# Designing a minibinder for a Bacteroides imm11 family protein

The target is an imm11 family protein from Bacteroides.

Target sequence: LRFPNVEDWQNCMGHAEGLLKQWNPPEMEYIWKKSNRHKHFDLSQFCNPLLTISDKALSILENILIKNGEILDIKSPKGFHFFHCTNIIDALIEKESDIVWLDKERGWVSCINKFVLDKNKIQEQTIFRLPNVNCRYTFYGEEFKNLVLKHHLQGIHFDRYETIIIK

Starting binder: GESPLQKLFKEFRKLKASRGKISKHRFFRRANDVMDVFFEVLKDPEMQQELEDSADEDDAEVVEEMLEFFRDVEVEQQQ

In silico complex, binder last:
């Protein structure tokens, strides 16, 4: 799904605090190629930091999601929700990470080519985000990944060993 | 030094040049990173003023090009 208006998506970026109290359920669009069909999905990271989740995914994941953030309604299409992670952990070891800065004083990061995360800070965490990087990275632990695989939830790729190192 | 807006334009050019030279997964991740910071930079009043004051009229064209590029990447990534 995508926001028809980019400004509505921009309003979600960078928020560490909850969105729920001021949330107005949006009308979302399917992303199409030139065909009239869309692929089935249960999870999508297209609207980072928001995770798009199907009713099926929500029913399976809700308990670990609500411990780490909030579920936001979508007005249309039916059968989907957003998860917004509000669990912020200062786990990035900046000096060991490969960070391309636009402006370090403002905290503007062009990209992070390699994340080096502090094991002691994250070893008991299921879902978290990083502070101060103005990025939309949400990190998912093994409990989340195992449920996704066990229940064959479609739509997300776990790319864990190329760009994420835990020390 | 070089302003964050001008650095952003350079990062965008590097991203475009990387297409076909890195894996699709890495390209999309890199593109999402640049897109995220692009919107943060454009919200900043100092960067908005810099864009309005720019003697290089091409800066506004680059911003429009980036918007179109990111829309295309969003569609492609969902395939």

Every structure and outcome here comes from computed predictions, and none is measured.

## Helices 1 and 2, facing target W108 and Q10

Problem: What's the binding verdict on P4W, in binder helix 1?

Solution: Unfavorable, with much weaker predicted binding. P4 rests against target D103 and W108, whereas the tryptophan variant cannot be placed reliably on the target. The large ring may not fit where compact proline does, and P4 stays.

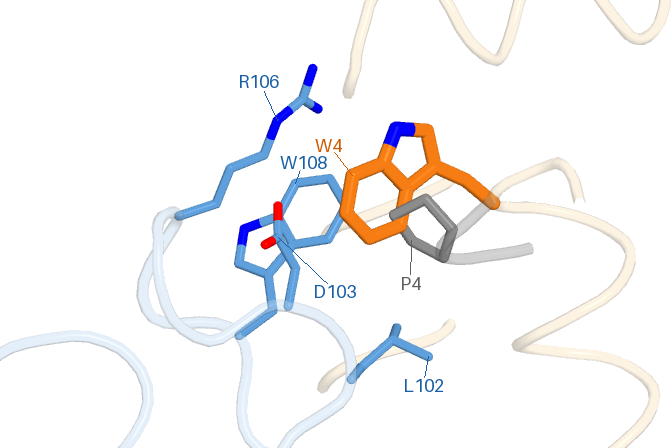
P4W beside target L102, D103, R106 and W108, with the old side chain gray, the new one orange and target residues blue. Each close-up shows one of several predicted models, with close polar atoms joined by dashes; the text goes by what most predictions agree on, which may be fewer bonds.

Problem: Is this binder improved by V37L, in helix 2?

Solution: It appears not; predicted binding hardly changes. Valine touches target L102, W108 and V109, while leucine touches L102 and S110. Other contacts come and go, perhaps balancing out, and the working design keeps valine.

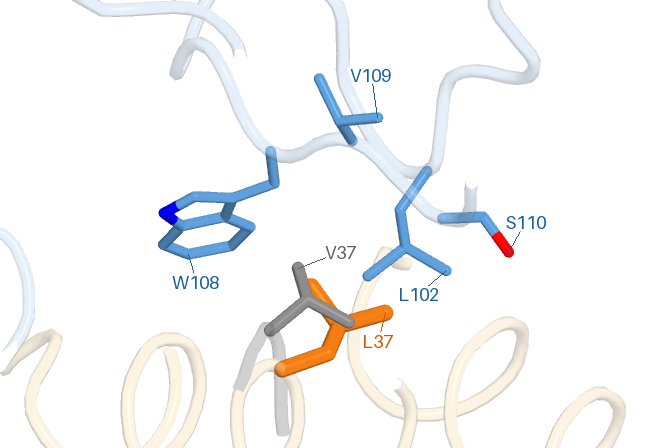
V37L with target L102, W108, V109 and S110.

Problem: Would the F39Q variant, also in helix 2, hurt the binder's grip?

Solution: No, binding is expected to hold steady. F39 lies against target V6 and Q10. Glutamine gives up V6 but hydrogen-bonds to Q10 and reaches target M13, which may compensate for the missing ring. The swap is not adopted.

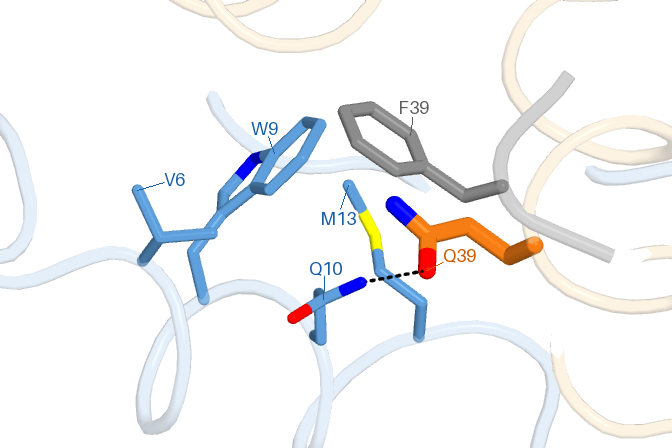
F39Q with target V6, W9, Q10 and M13.

## Helices 2 and 4, around target W9, L102 and R136

Problem: What's the verdict on M35D in helix 2 together with E74D in helix 4?

Solution: Unfavorable, with weaker predicted binding. M35 contacts target W9 and E74 contacts target F46, but the variant has no dependable placement. Short, charged aspartates may be poor partners for these aromatic rings, though either swap could be responsible. Neither is kept.

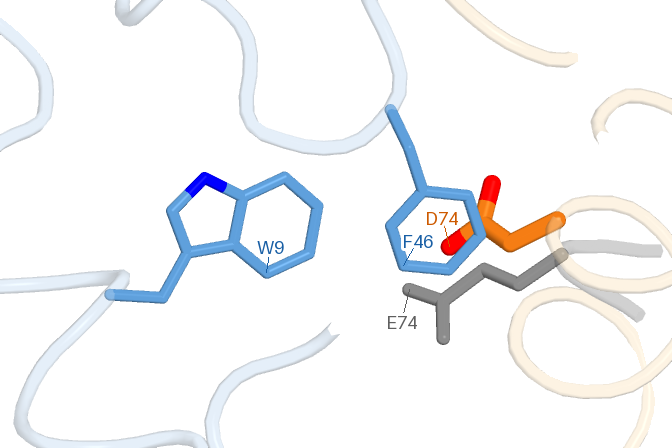
E74D with target W9 and F46.

Problem: Is the binder improved by V37W?

Solution: It appears not; modelled binding worsens sharply. Valine nestles among target L102, W108 and V109, and with tryptophan no convincing complex emerges. Since leucine is tolerated, the likely trouble is excess bulk. The starting sequence remains the working design.

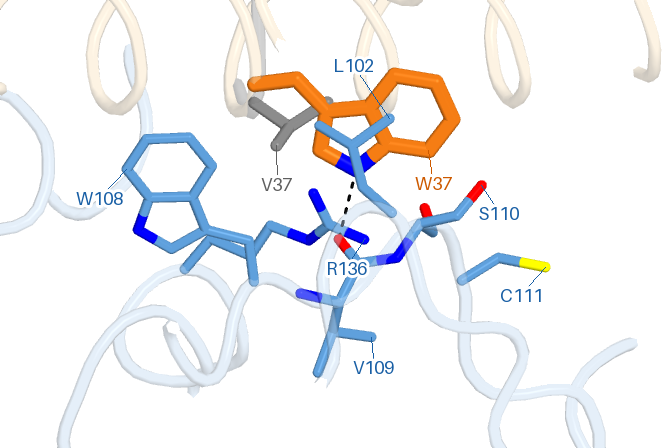
V37W with target L102, W108, V109, S110 and R136.

Problem: Would H25R with D36Y, both in helix 2, hurt the grip?

Solution: No, the pair is predicted to improve it. H25 only grazes target H157, whereas the long, positive arginine forms a salt bridge with target D159. Tyrosine gives up D36's salt bridge to target R136 but still leans on that residue and adds target M13. Either swap could supply the gain, and both enter the working design.

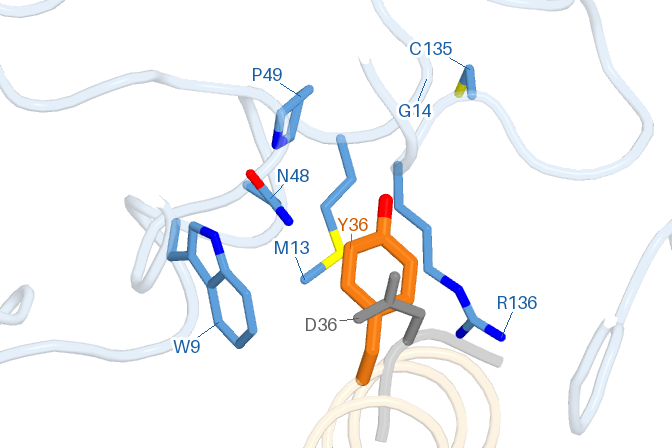
D36Y with target M13, G14, N48 and R136.

Problem: What's the binding verdict on V41A in helix 2 with R71A in helix 4?

Solution: Unfavorable, by a wide predicted margin. V41 touches target W108, and R71 sits near the similarly positive target R2. Alanine might relieve that repulsion, yet the variant finds no reliable fit. Lost nonpolar contact is a plausible cause, but the swaps cannot be separated. Both are dropped.

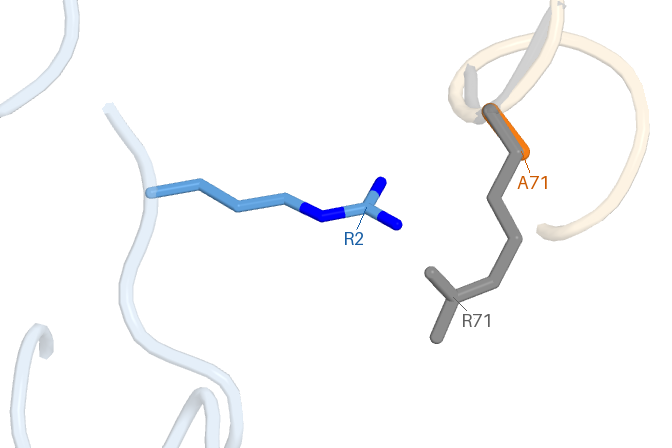
R71A near target R2, with the variant laid onto the earlier design's pose.

Problem: Is the binder improved by M35T, V37L and V41I, all in helix 2?

Solution: It appears so; computed binding strengthens. M35 has no consistent partner in the working design, while threonine meets target W9. L37 adds target V109 and S110 to L102 and W108, and I41 adds L102 to W108. The slightly larger side chains may fill this hydrophobic patch better, although V37L alone made no real difference earlier. All three are carried forward.

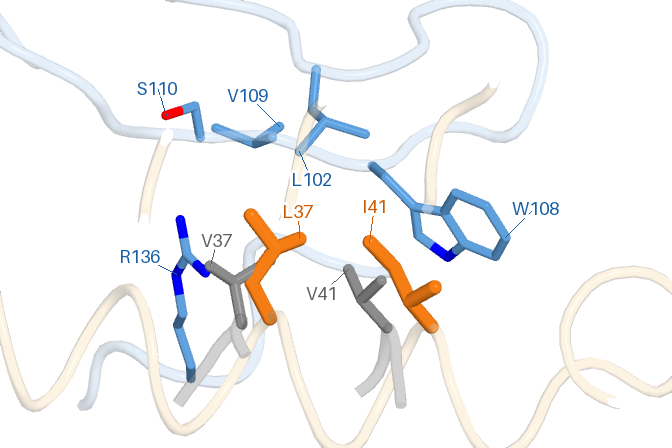
V37L and V41I with target L102, W108, V109 and S110.

Problem: Would the helix 2 variant D33N, L37N and K43Q hurt the grip?

Solution: Yes, it is predicted to weaken binding greatly. D33 hydrogen-bonds to target Y137, L37 covers the patch around target W108, and K43 bonds to the backbone of target Q10 and M13. The variant yields no trustworthy complex and is discarded. Polar asparagine on a hydrophobic patch is one suspect, and the removed charges are another.

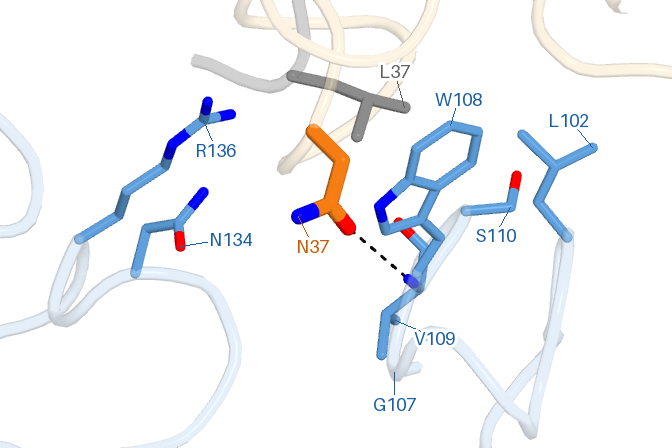
L37N with target L102, W108, V109 and S110.

Problem: What's the verdict on Y36E with K43Y?

Solution: Unfavorable, with far weaker modelled binding. Y36 lies against target M13, G14 and R136. Glutamate leaves the first two for target N134 and C135 and forms a salt bridge with R136. Y43 keeps lysine's backbone hydrogen bonds but shifts its packing from target Q10 to M13 and G14. Binder P4, K7 and R30 lose contacts, which may outweigh the new ones. Neither swap stays.

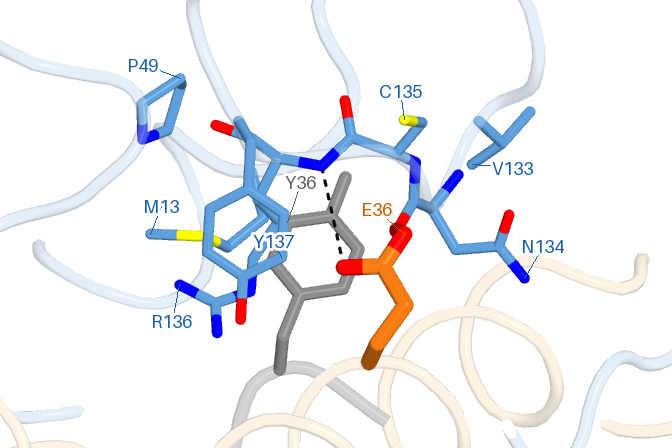
Y36E with target M13, N134, C135 and R136.

## The target's N-terminal region

Problem: Is the binder improved by E74M, in helix 4?

Solution: It appears so; predicted binding is stronger. Glutamate touches target R2 and W9, and methionine keeps both while adding target F3 and F46. A flexible, uncharged side chain probably suits this aromatic cluster better than a carboxylate. Made alone, this swap earns the credit and joins the working design.

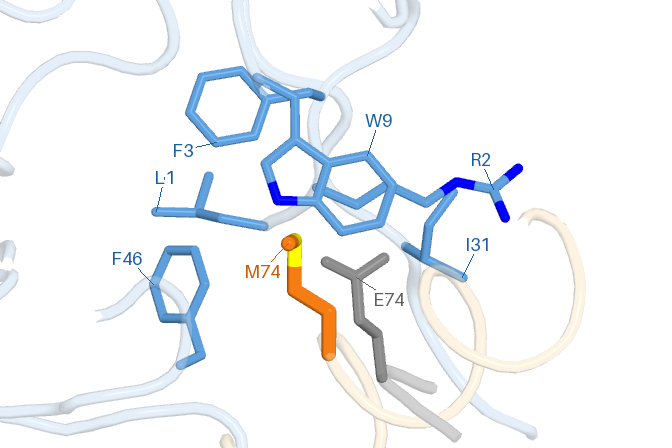
E74M with target R2, F3, W9 and F46.

Problem: Would the F39Y variant hurt the binder's grip?

Solution: Yes, a large loss is predicted. F39 now spans target V6, W9, Q10 and M13, while tyrosine retains only Q10 and M13. Binder R25, N32 and D33 also lose contacts. Glutamine was tolerated in an earlier design, so polarity alone is an unlikely cause; a hydroxyl on a rigid ring may simply lack room. F39 stays.

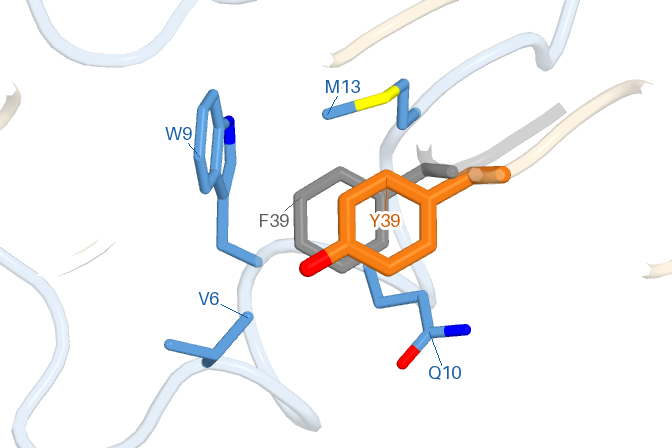
F39Y with target V6, W9, Q10 and M13.

Problem: What's the binding verdict on K14T, I41V and V75F, in helices 1, 2 and 4?

Solution: Favorable, with stronger computed binding. Position 14 has no lasting target contact either way, and returning to V41 keeps target W108 while releasing L102. F75 extends valine's contacts with target R2 and I31 to L1 and E29, and binder R71 gains a salt bridge to E29. Broader coverage by helix 4 may help, but no swap is tested alone. All three are kept.

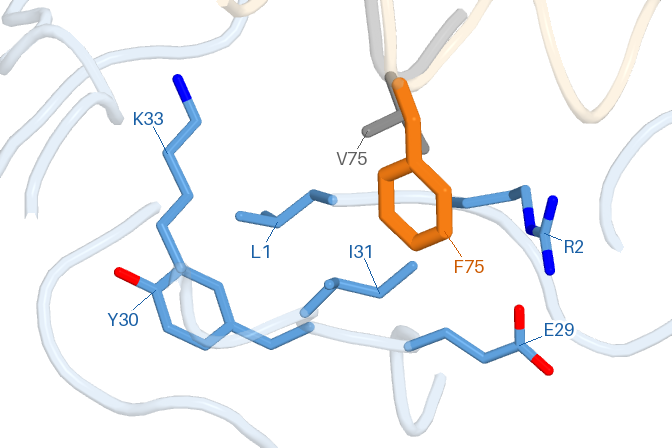
V75F with target L1, R2, E29 and I31.

## The middle of helix 2, beside target R136

Problem: Is the binder improved by L37F?

Solution: It appears not; predicted binding falls steeply. Leucine touches target L102 and W108, and phenylalanine also reaches V109, S110, V133 and R136. However, binder R30, Y36 and K43 lose hydrogen bonds to the target backbone. As with tryptophan, the ring may be too bulky to let the helix settle, so leucine stays.

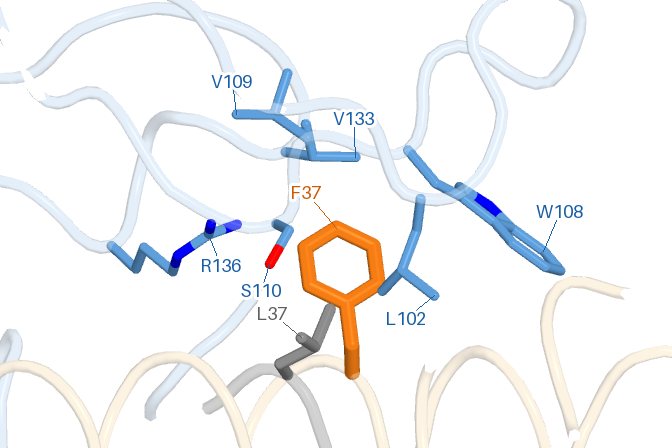
L37F with target L102, W108, V109, S110, V133 and R136.

Problem: Would D33S and Y36M, with L67Q in helix 4, hurt the grip?

Solution: Yes, binding is expected to be much weaker. Serine loses D33's salt bridge to target R136 and hydrogen bond to Y137. Methionine keeps target M13 and R136 but lacks tyrosine's contact with N48 and bond to the G14 backbone. Glutamine lets go of target V6, which L67 touches. Any of these losses could matter, and the variant is set aside.

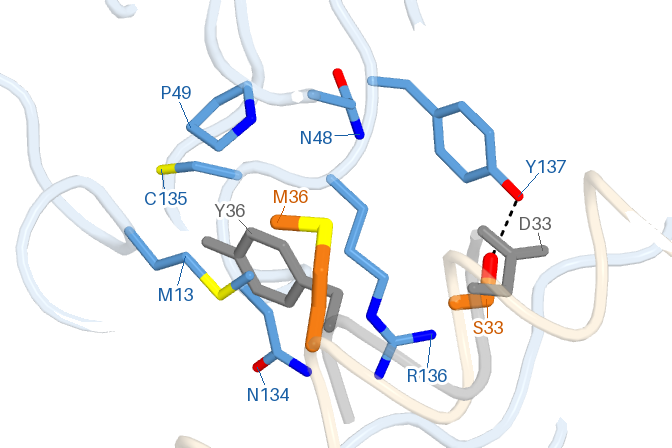
Y36M and D33S with target M13, N48, R136 and Y137.

## Helix 4 beside target I31, and contacts across the binder

Problem: What's the verdict on F75W?

Solution: Indifferent, with no real change predicted. Phenylalanine contacts target L1, R2, E29 and I31. Tryptophan instead lies against target I31 and K33 and hydrogen-bonds to the I31 backbone. The exchange seems even, and F75 is retained.

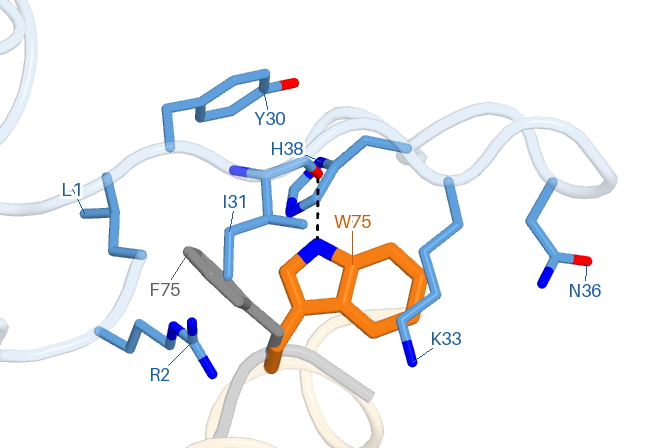
F75W with target L1, R2, I31 and K33.

Problem: Is the binder improved by Y36S with F75V?

Solution: It appears not; modelled binding stays about level. Of tyrosine's partners, serine keeps only target R136, while valine retreats to target R2 and I31. Binder L37 gains target S110, but the contacts do not explain why so much trimming costs so little. Neither ring seems essential, though the working design keeps both.

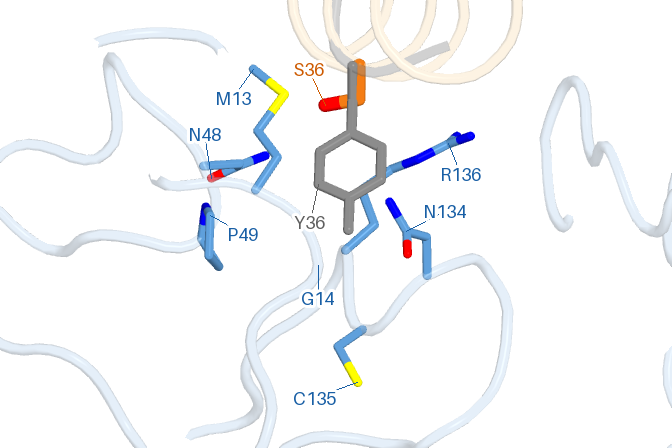
Y36S with target M13, G14, N48 and R136.

Problem: Would E11Q, E40S and Q78F, in helices 1, 2 and 4, hurt the grip?

Solution: Yes, the predicted weakening is large. Q11 preserves the hydrogen bond to target S110. Serine loses E40's salt bridge to target R136 and contact with N134, and merely brushes W108. F78 keeps target F46 and gains I31, but loses Q78's contact with F41 and bond to the L1 backbone. The missing polar interactions may be responsible, though no single swap can be blamed. None is adopted.

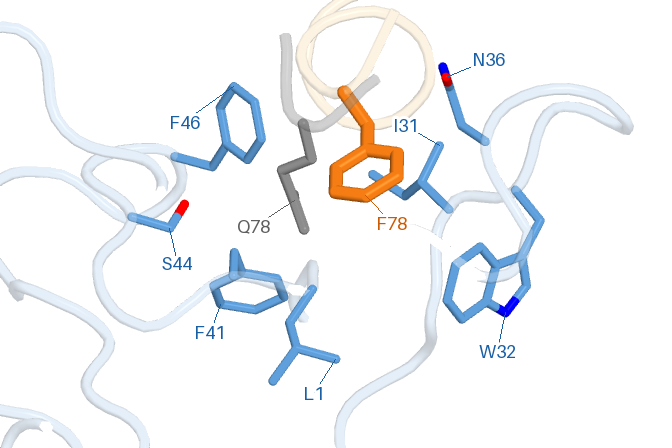
Q78F with target L1, I31, F41 and F46.

## The whole interface

The best design carries K14T, H25R, M35T, D36Y, V37L, E74M and V75F. It is predicted to bind far better than the start, with a confidently modelled interface.

Final binder: GESPLQKLFKEFRTLKASRGKISKRRFFRRANDVTYLFFEVLKDPEMQQELEDSADEDDAEVVEEMLEFFRDVMFEQQQ

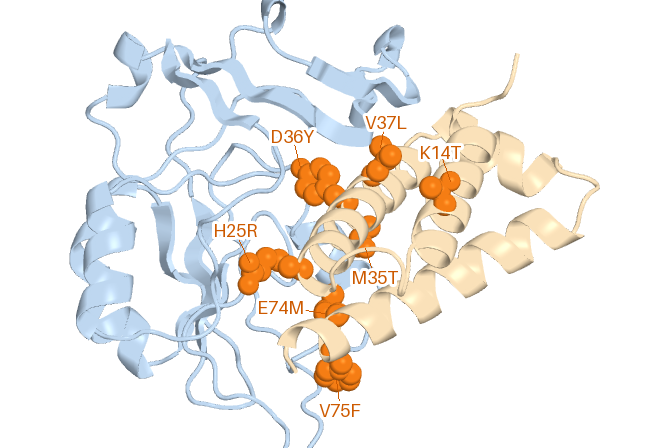
The final complex, with the target pale blue, the binder pale orange and side chains that differ from the start as orange spheres.

The predictions favor an interface carried by binder helices 2 and 4, supported by compact P4 in helix 1. Against target L102 and W108, they favor medium-sized aliphatic side chains: leucine or valine at binder position 37, and valine or isoleucine at 41. Around target W9, they favor methionine at 74 and phenylalanine at 39, where glutamine is also tolerated in the starting design.

The favored polar pairings are binder R25 with target D159, binder D33 and E40 with target R136, and binder Q78 with the target L1 backbone, although the evidence comes from combined swaps. Binder positions 36 and 75 appear more flexible, accepting either rings or the smaller serine and valine pair.

The predictions argue against tryptophan at 4, aromatic rings at 37 and tyrosine at 39. Less directly, they discourage short or polar replacements for residues that cover the target's hydrophobic patches. A larger side chain that touches more of the target is best avoided when its neighbors lose their hydrogen bonds in exchange.